# Nanobody variants against a response regulator receiver

The nanobody covered a largely helical surface of a response regulator receiver from Pseudomonadota. One helix offered mostly charged and polar side chains, another offered a hydrophobic patch of valine, tryptophan and leucine, and adjoining loops completed the site.

Target sequence: MAASKILVVDDSPVELQHLKGIVEEAGYQVVTASNGKEALEKAKSFHPDVILMDVVMDGVDGFEACRNITSDQSTANIPVFFVTSKNQKADRVWGELQGGKGMITKPYTSDQILQAINEA

Starting nanobody: EVQLVESGGGLVQPGGSLRLSCAASGFTSSNGWMSWVRQAPGKGLEWIGRITDSGYIHYNPSLKSLVTISRDNSKNTLYLQMNSLRAEDTATYYCARLESTNSSDWYWGQGTTVTVSS

Co-folded model of the target and the binder:
Amino acid sequence: MAASKILVVDDSPVELQHLKGIVEEAGYQVVTASNGKEALEKAKSFHPDVILMDVVMDGVDGFEACRNITSDQSTANIPVFFVTSKNQKADRVWGELQGGKGMITKPYTSDQILQAINEA
Amino acid sequence: EVQLVESGGGLVQPGGSLRLSCAASGFTSSNGWMSWVRQAPGKGLEWIGRITDSGYIHYNPSLKSLVTISRDNSKNTLYLQMNSLRAEDTATYYCARLESTNSSDWYWGQGTTVTVSS
């Protein structure tokens, strides 16, 4: 029923550790990835219950990473929530077109992150 | 040349049902990502659901009880079955298809209008 394993993806070390800290403090098991390719690899090997995904990353961005995860047979059921600076309605629909379940706008609170995990 | 054509819209009474179709042509693959999106008058876009290139179907949770997405790959056609329609389901319904998994380019149809009115 409840999520227990979270994959956090962000290519900014500071932002990655901040989000990891929030999630770990709430009692979840956390694995991190620093780019979109690593995100797919970790999704396959770690089998997270939820993925928190930054959109803006060099190389494979968060939208492409989400599409790769959602299209892969072994990971297609894993909900992806984007954590991003984009906040307009068009950006939310755009994220949903890319396979995301929802979107959390930066700056965020701990409660927003934890609520997204519970809604997964 | 690629093309998406929605059809099946019209006037329907509350509580009624309607099936929308989106015929895709000119694409080299019959199983690309496809989505349904709607826009009610005066409102923003609302994502309804998708079918991925691997055949997985995902729904907007707020609409899941009202809609069913299916695809006939042999006809390159995406369907949206809508049941128990309400006045708030009045909208233009768009079909969208992704160019490729490593691109953010989506092709959009012109839309088909559904009006739910007594």
């Amino acid at each position: 029923m409840a999520a227990s394993k979270i994959l956090v993806v962000d290519d900014s070390p500071v932002e990655l550790q901040h989000l990891k800290g929030i999630v770990e403090e709430a009692g979840y098991q956390v694995v991190t990835a620093s780019n979109g390719k690593e995100a797919l690899e970790k999704a396959k090997s770690f089998h997270p219950d939820v993925i928190l995904m930054d959109v803006v990353m060099d190389g494979v961005d968060g939208f492409e990473a989400c599409r790769n995860i959602t299209s892969d047979q072994s990971t297609a059921n894993i909900p992806v929530f984007f954590v991003t600076s984009k906040n307009q309605k068009a950006d939310r629909v755009w994220g949903e077109l890319q396979g995301g379940k929802g979107m959390i706008t930066k700056p965020y609170t701990s409660d927003q992150i934890l609520q997204a995990i519970n809604e997964a | 040349e690629v093309q998406l054509v929605e059809s099946g819209g019209g006037l329907v009474q509350p509580g009624g049902s309607l099936r929308l179709s989106c015929a895709a042509s000119g694409f080299t693959s019959s199983n690309g990502w496809m989505s349904w999106v709607r826009q009610a008058p005066g409102k923003g876009l609302e994502w309804i659901g998708r079918i991925t290139d691997s055949g997985y179907i995902h729904y907007n949770p707020s609409l899941k009880s009202l809609v069913t997405i299916s695809r006939d790959n042999s006809k390159n056609t995406l369907y949206l079955q809508m049941n128990s329609l309400r006045a708030e389901d009045t909208a233009t319904y768009y079909c969208a298809r992704l160019e490729s998994t490593n691109s953010s380019d989506w092709y959009w149809g012109q839309g088909t209008t559904v009006t739910v009115s007594s």

All structures were computer models, and effects on binding were predicted from them rather than measured. Residues are numbered sequentially along each chain, not by an antibody scheme.

In the starting model, the nanobody's CDR1 and CDR2 gathered around target S71, while CDR3 lay against target R67, W94 and L97. Framework residues L45, W47 and W108 covered target V93, E96 and L97, respectively. Each mutant was made from and compared with the template, meaning the best design up to that point.

1. Y56H lowered predicted affinity sharply. In CDR2, the tyrosine had rested against target Q73 and A76 and hydrogen-bonded to the Q73 backbone. The mutant could not be placed reliably on the target, perhaps because the smaller, more polar histidine covered this loop poorly.

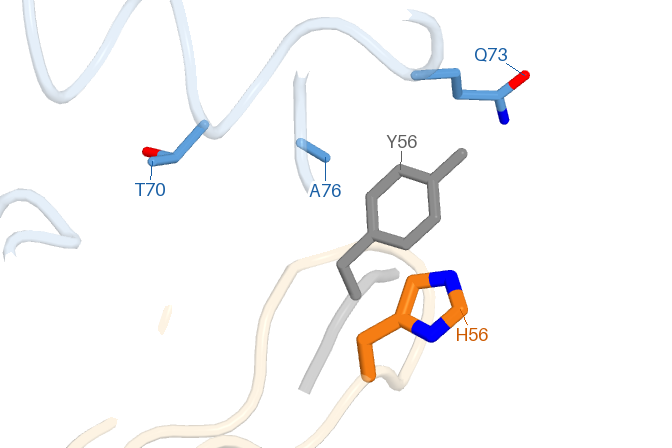
Y56H beside target T70, Q73 and A76, with the old side chain in gray, the new one in orange and target residues in blue. The close-ups each come from a single predicted structure, whose polar contacts are dashed; the text counts only contacts that most of the models share.

2. S103P gave a far poorer predicted binder. The backbone of this CDR3 serine had hydrogen-bonded to target R67. Proline lacks an amide hydrogen and restricts the backbone, so it may have distorted the loop, although the model was too uncertain to show this.

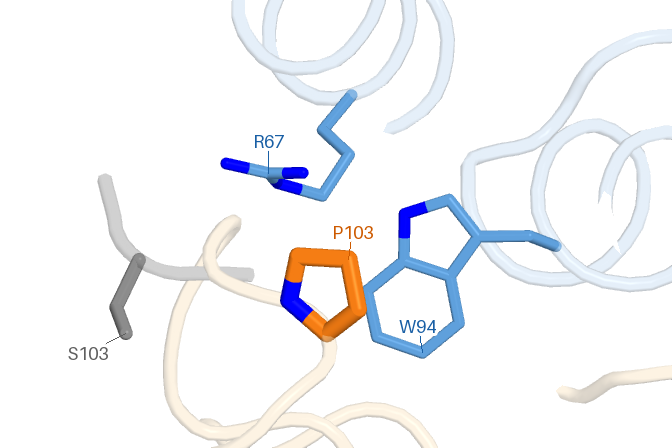
S103P laid onto the template's pose, with target R67 and W94.

3. R50K underperformed badly in silico. The CDR2 arginine had donated a hydrogen bond to the backbone of target E96 and lain against G99. Lysine kept the charge but yielded no dependable pose, suggesting that arginine's reach or flat guanidinium group mattered.

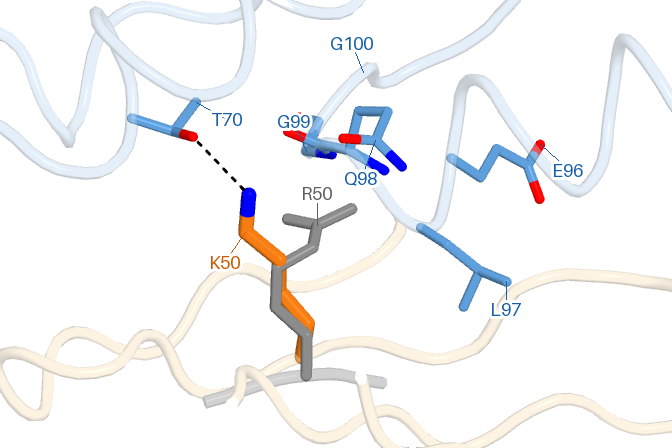
R50K near target T70 and the stretch from E96 to G100.

4. With R50L, predicted affinity decreased steeply, and the binding mode was unclear. Leucine's short, nonpolar side chain cannot replace the hydrogen bond to target E96, which again pointed to a need for a long donor here.

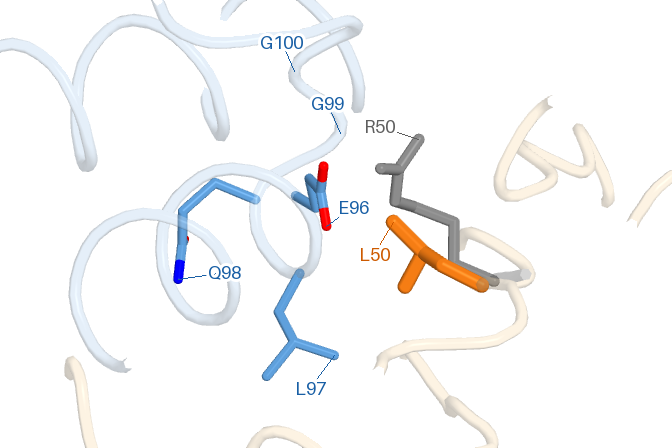
R50L facing target residues E96 through G100.

5. W33T/N102Y ranked far worse and produced no trustworthy complex. W33 in CDR1 had spread across target R67, T70, Q98 and G99 and hydrogen-bonded to S71, whereas N102 in CDR3 only grazed E64 and R67. Loss of the broad indole ring was a plausible cause, but the two edits were not separated.

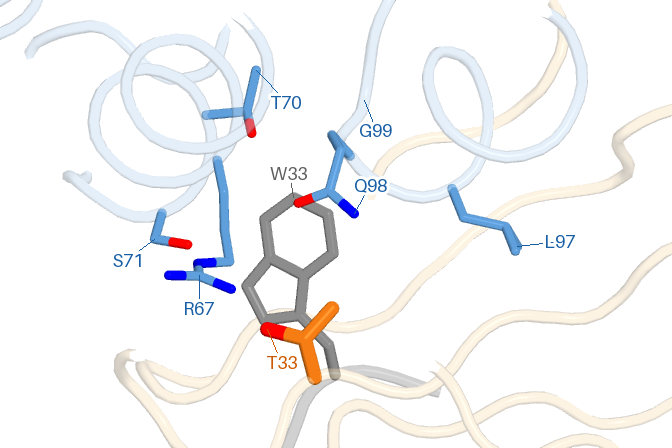
W33T among target R67, T70, S71, L97, Q98 and G99.

6. Predicted affinity was lower for R50Y/Y56L. These CDR2 edits removed the side chains that had hydrogen-bonded to the target backbone at E96 and Q73. The new contacts could not be established, and neither edit could be assigned the loss alone.

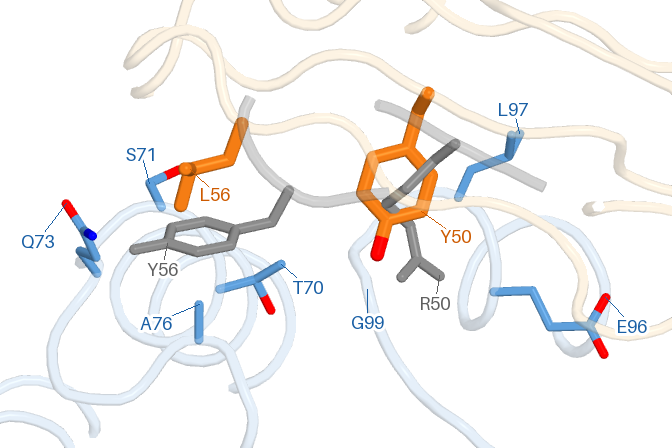
R50Y/Y56L with target T70, S71, Q73, A76, E96, L97 and G99.

7. T101S/W106F was a much poorer predicted binder. In CDR3, the T101 backbone had hydrogen-bonded to target R67, and W106 had nestled against target W94 and L97. Phenylalanine offers that hydrophobic patch less surface, but with two edits and an uncertain pose, this mutant alone could not identify the cause.

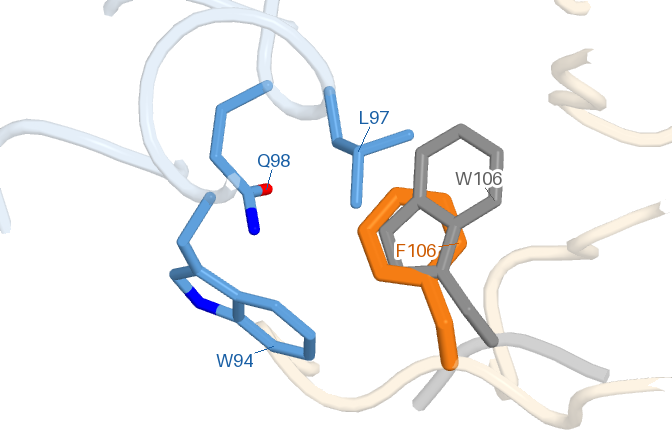
W106F next to target W94, L97 and Q98.

8. H58L caused a large decrease in predicted affinity. The CDR2 histidine had hydrogen-bonded to the backbone of target A76, which a leucine side chain cannot do. No reliable placement emerged, and the site may prefer a compact polar ring.

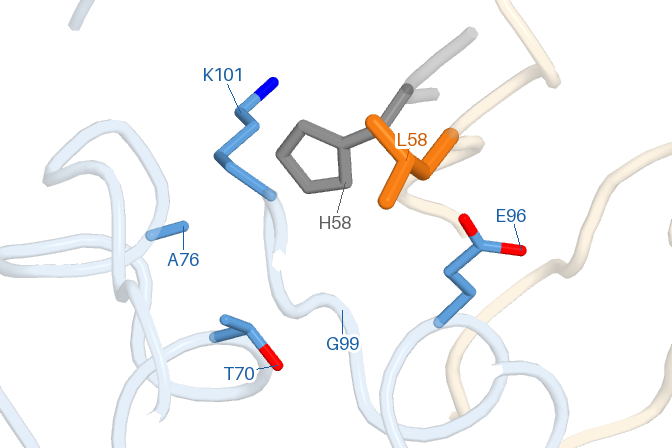
H58L with target T70, A76, E96, G99 and K101.

9. T101S outperformed the template in silico and was carried forward. Threonine's backbone had bonded to target R67, whereas serine, smaller by a methyl group, held no consistent target contact. The contacts therefore did not explain the gain. The result did suggest that W106F had been the harmful edit in mutant 7.

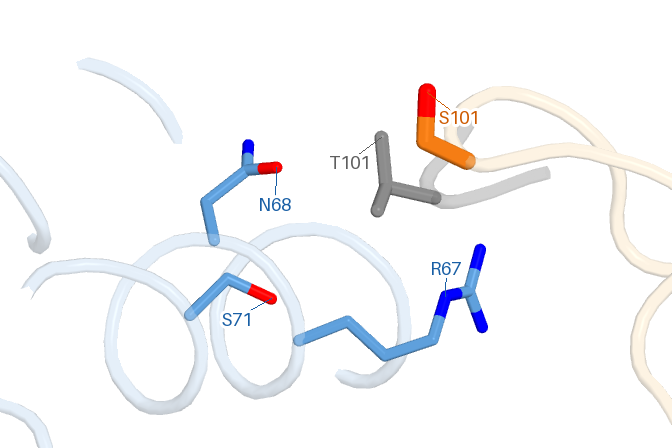
T101S alongside target R67, N68 and S71.

10. H58K ranked far worse than the new template, in which H58 only brushed target T70, A76 and N77. Such light contact hardly explained the loss, and the mutant's pose was unresolved. A positive charge near target K101 may have been unfavorable.

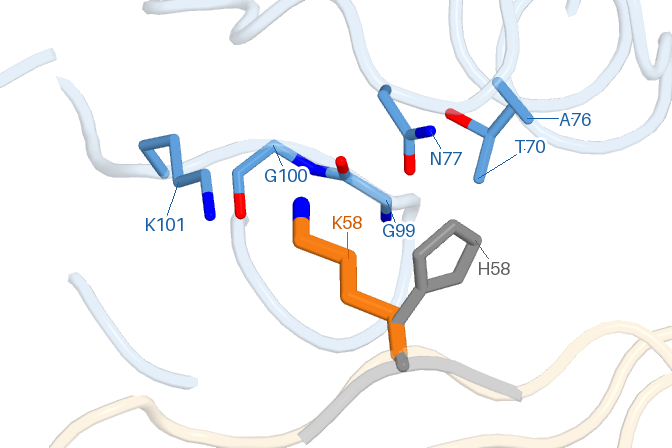
H58K superimposed on the template's pose, near target T70, A76, N77 and G99 to K101.

11. For Y56E, predicted affinity was much lower. The tyrosine had leaned on target Q73, while the glutamate mutant found no convincing position. Together with Y56H, this suggested that the target loop preferred nonpolar surface to a strongly polar or charged partner.

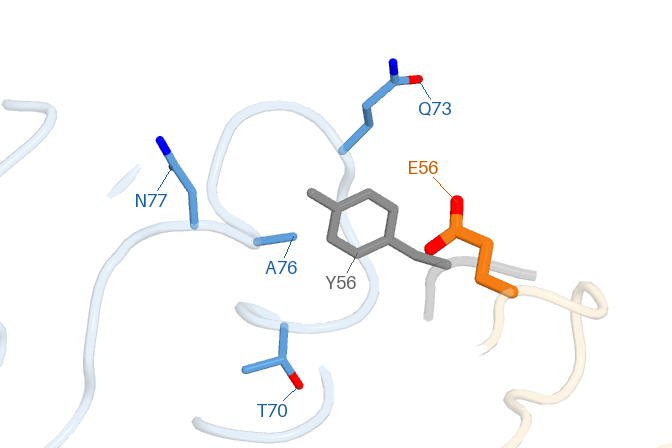
Y56E beside target T70, Q73, A76 and N77.

12. L98D greatly decreased predicted affinity. The CDR3 leucine had packed against target R67. Aspartate could in principle pair with that arginine, but no credible complex supported such a bridge. Nonpolar packing was probably more useful here than an opposite charge, which is costly to strip of water.

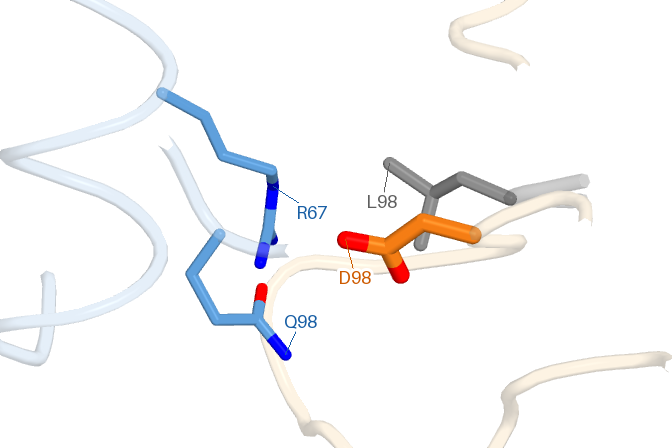
L98D placed on the template's pose, with target R67 and Q98.

13. H58R/D105V underperformed by a wide margin in silico, leaving the interface undefined. H58 had lightly touched target T70, A76 and N77, and D105 in CDR3 had no lasting target contact. Either a bulky cation at position 58 or a change in CDR3 shape could have been responsible.

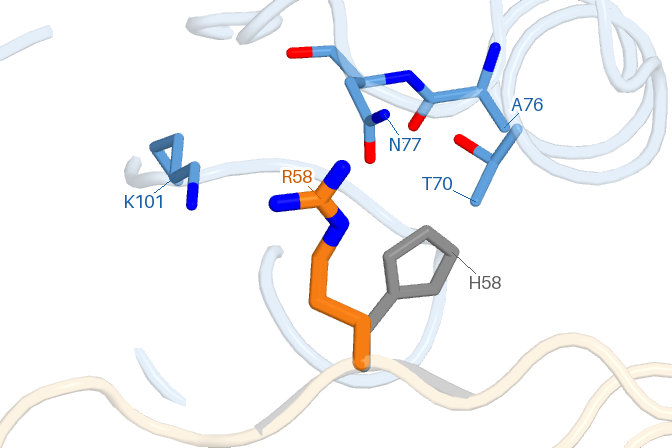
H58R overlaid on the template's pose, with target T70, A76, N77 and K101.

14. S54D made the nanobody a far poorer predicted binder. This CDR2 serine had hydrogen-bonded to the backbone of target S71. Aspartate lacks the hydroxyl donor and might also be repelled by target D72, though the mutant's geometry remained uncertain.

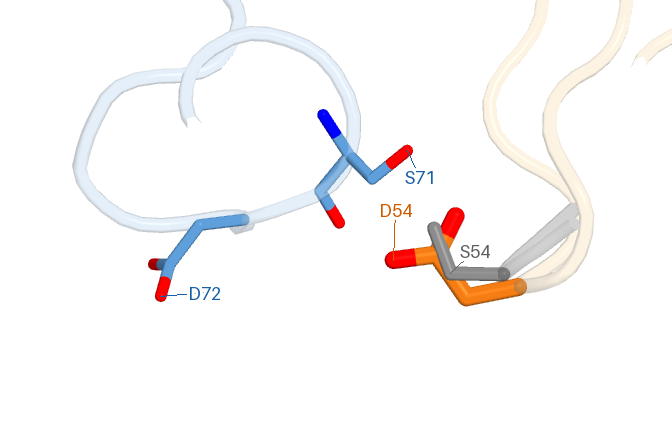
S54D mapped onto the template's pose, beside target S71 and D72.

15. S103A ranked much worse, with no dependable model of the complex. The serine's bond to target R67 had used its backbone, which alanine retains, so that contact did not account for the loss. Since proline had also fared poorly, the hydroxyl may have helped to shape CDR3.

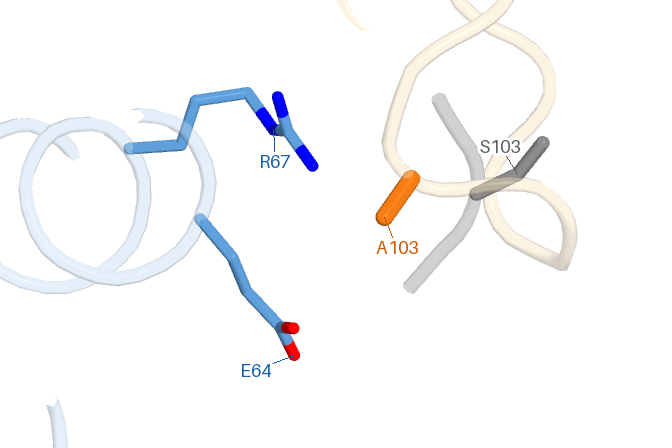
S103A laid over the template's pose, with target E64 and R67.

16. H58R alone lowered predicted affinity steeply, so D105V was not needed for a loss like that of mutant 13. Histidine's glancing contacts with target T70, A76 and N77 gave way to an unsettled pose. Leucine, lysine and arginine had all underperformed, suggesting that histidine's size and polarity both suited this spot.

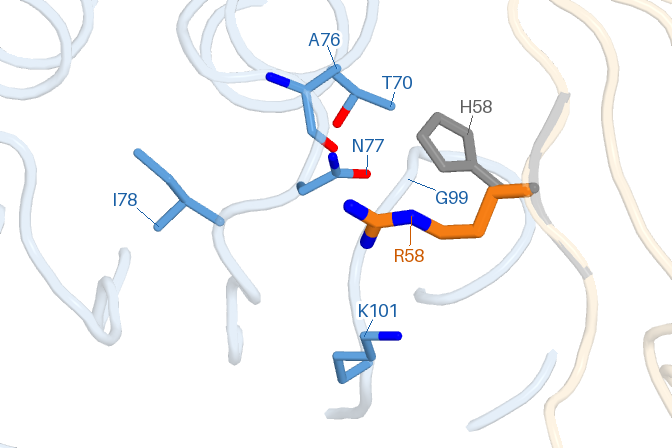
H58R set onto the template's pose, among target T70, A76, N77, I78, G99 and K101.

17. With S104N, predicted affinity increased, and the edit joined T101S in the template. The CDR3 serine had only skimmed target R67. Asparagine hydrogen-bonded to target D61 and R67, packed against F63 and bonded through its backbone to Q98. Its longer side chain, with an amide that both donates and accepts hydrogen bonds, probably suited the neighboring acid and base. Elsewhere, nanobody S101 gained a backbone bond to target R67 and nanobody S54 settled against target S71, while W106 lost its packing with target Q98.

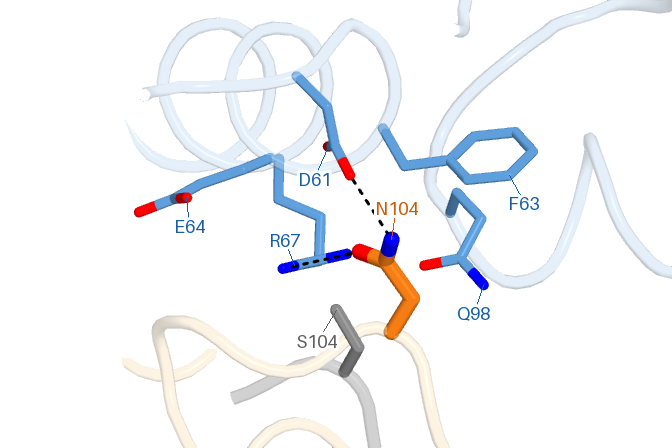
S104N with target D61, F63, E64, R67 and Q98.

18. Y56I/N102K was a better predicted binder, and both edits were kept. In CDR2, isoleucine preserved tyrosine's packing against target S71 and Q73 and added A76, consistent with a preference for nonpolar surface. In CDR3, asparagine had scarcely reached target E64 and R67, whereas the longer, positive lysine formed a salt bridge with E64. Nanobody S54 lost its packing against target S71 but kept its hydrogen bond. Either edit, or both, could have produced the gain.

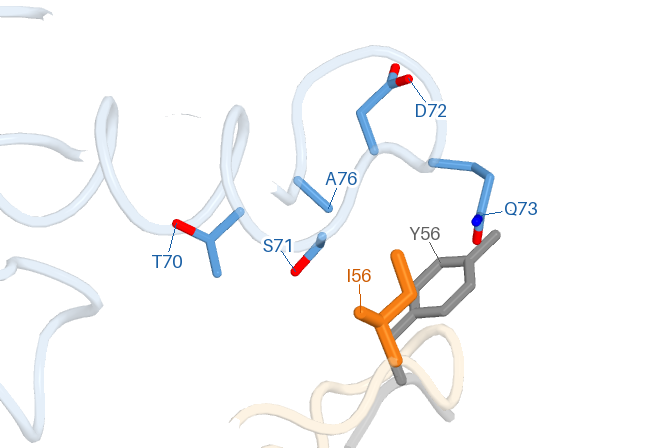
Y56I near target T70, S71, D72, Q73 and A76.

The best design overall was Y56I/T101S/N102K/S104N. It ranked far better than the starting nanobody, and its interface was modelled with confidence.

Final nanobody: EVQLVESGGGLVQPGGSLRLSCAASGFTSSNGWMSWVRQAPGKGLEWIGRITDSGIIHYNPSLKSLVTISRDNSKNTLYLQMNSLRAEDTATYYCARLESSKSNDWYWGQGTTVTVSS

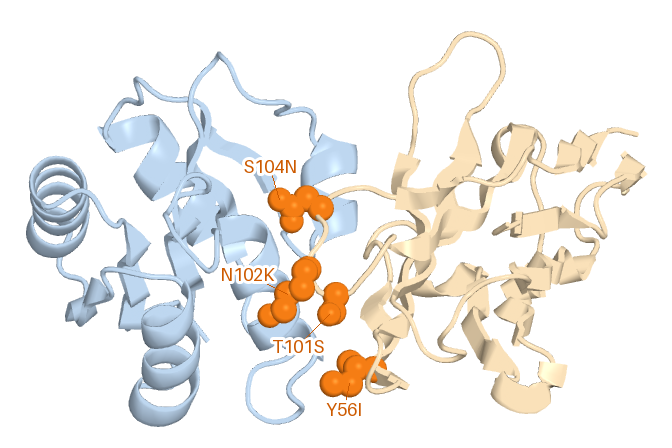
The whole final complex, with the target in pale blue, the nanobody in pale orange and the side chains that differ from the start as orange spheres.

## What the target wants from a binder

Along the target's polar helix and its adjoining loop, the predictions favored a CDR3 with well-matched polar groups: an amide at 104 between target D61 and R67, and serines at 101 and 103 with backbones bonded to R67. Lysine at 102, opposite target E64, and a branched hydrophobic residue at 56, over target S71, Q73 and A76, were favored as a pair.

The rest of the modelled interface relied on a broad aromatic at nanobody position 33, leucine at 98 against target R67, and R50, S54 and H58 bonding to the target backbone. Nanobody W106 covered the hydrophobic helix together with L45, W47 and W108, although those three framework residues were never varied.

The predictions argued against acids at nanobody positions 54, 56 and 98, long cations or leucine at 58, and proline or alanine at 103. Even the seemingly mild R50K and Y56H were strongly disfavored, so keeping only the charge or aromatic character of a contact residue was not enough.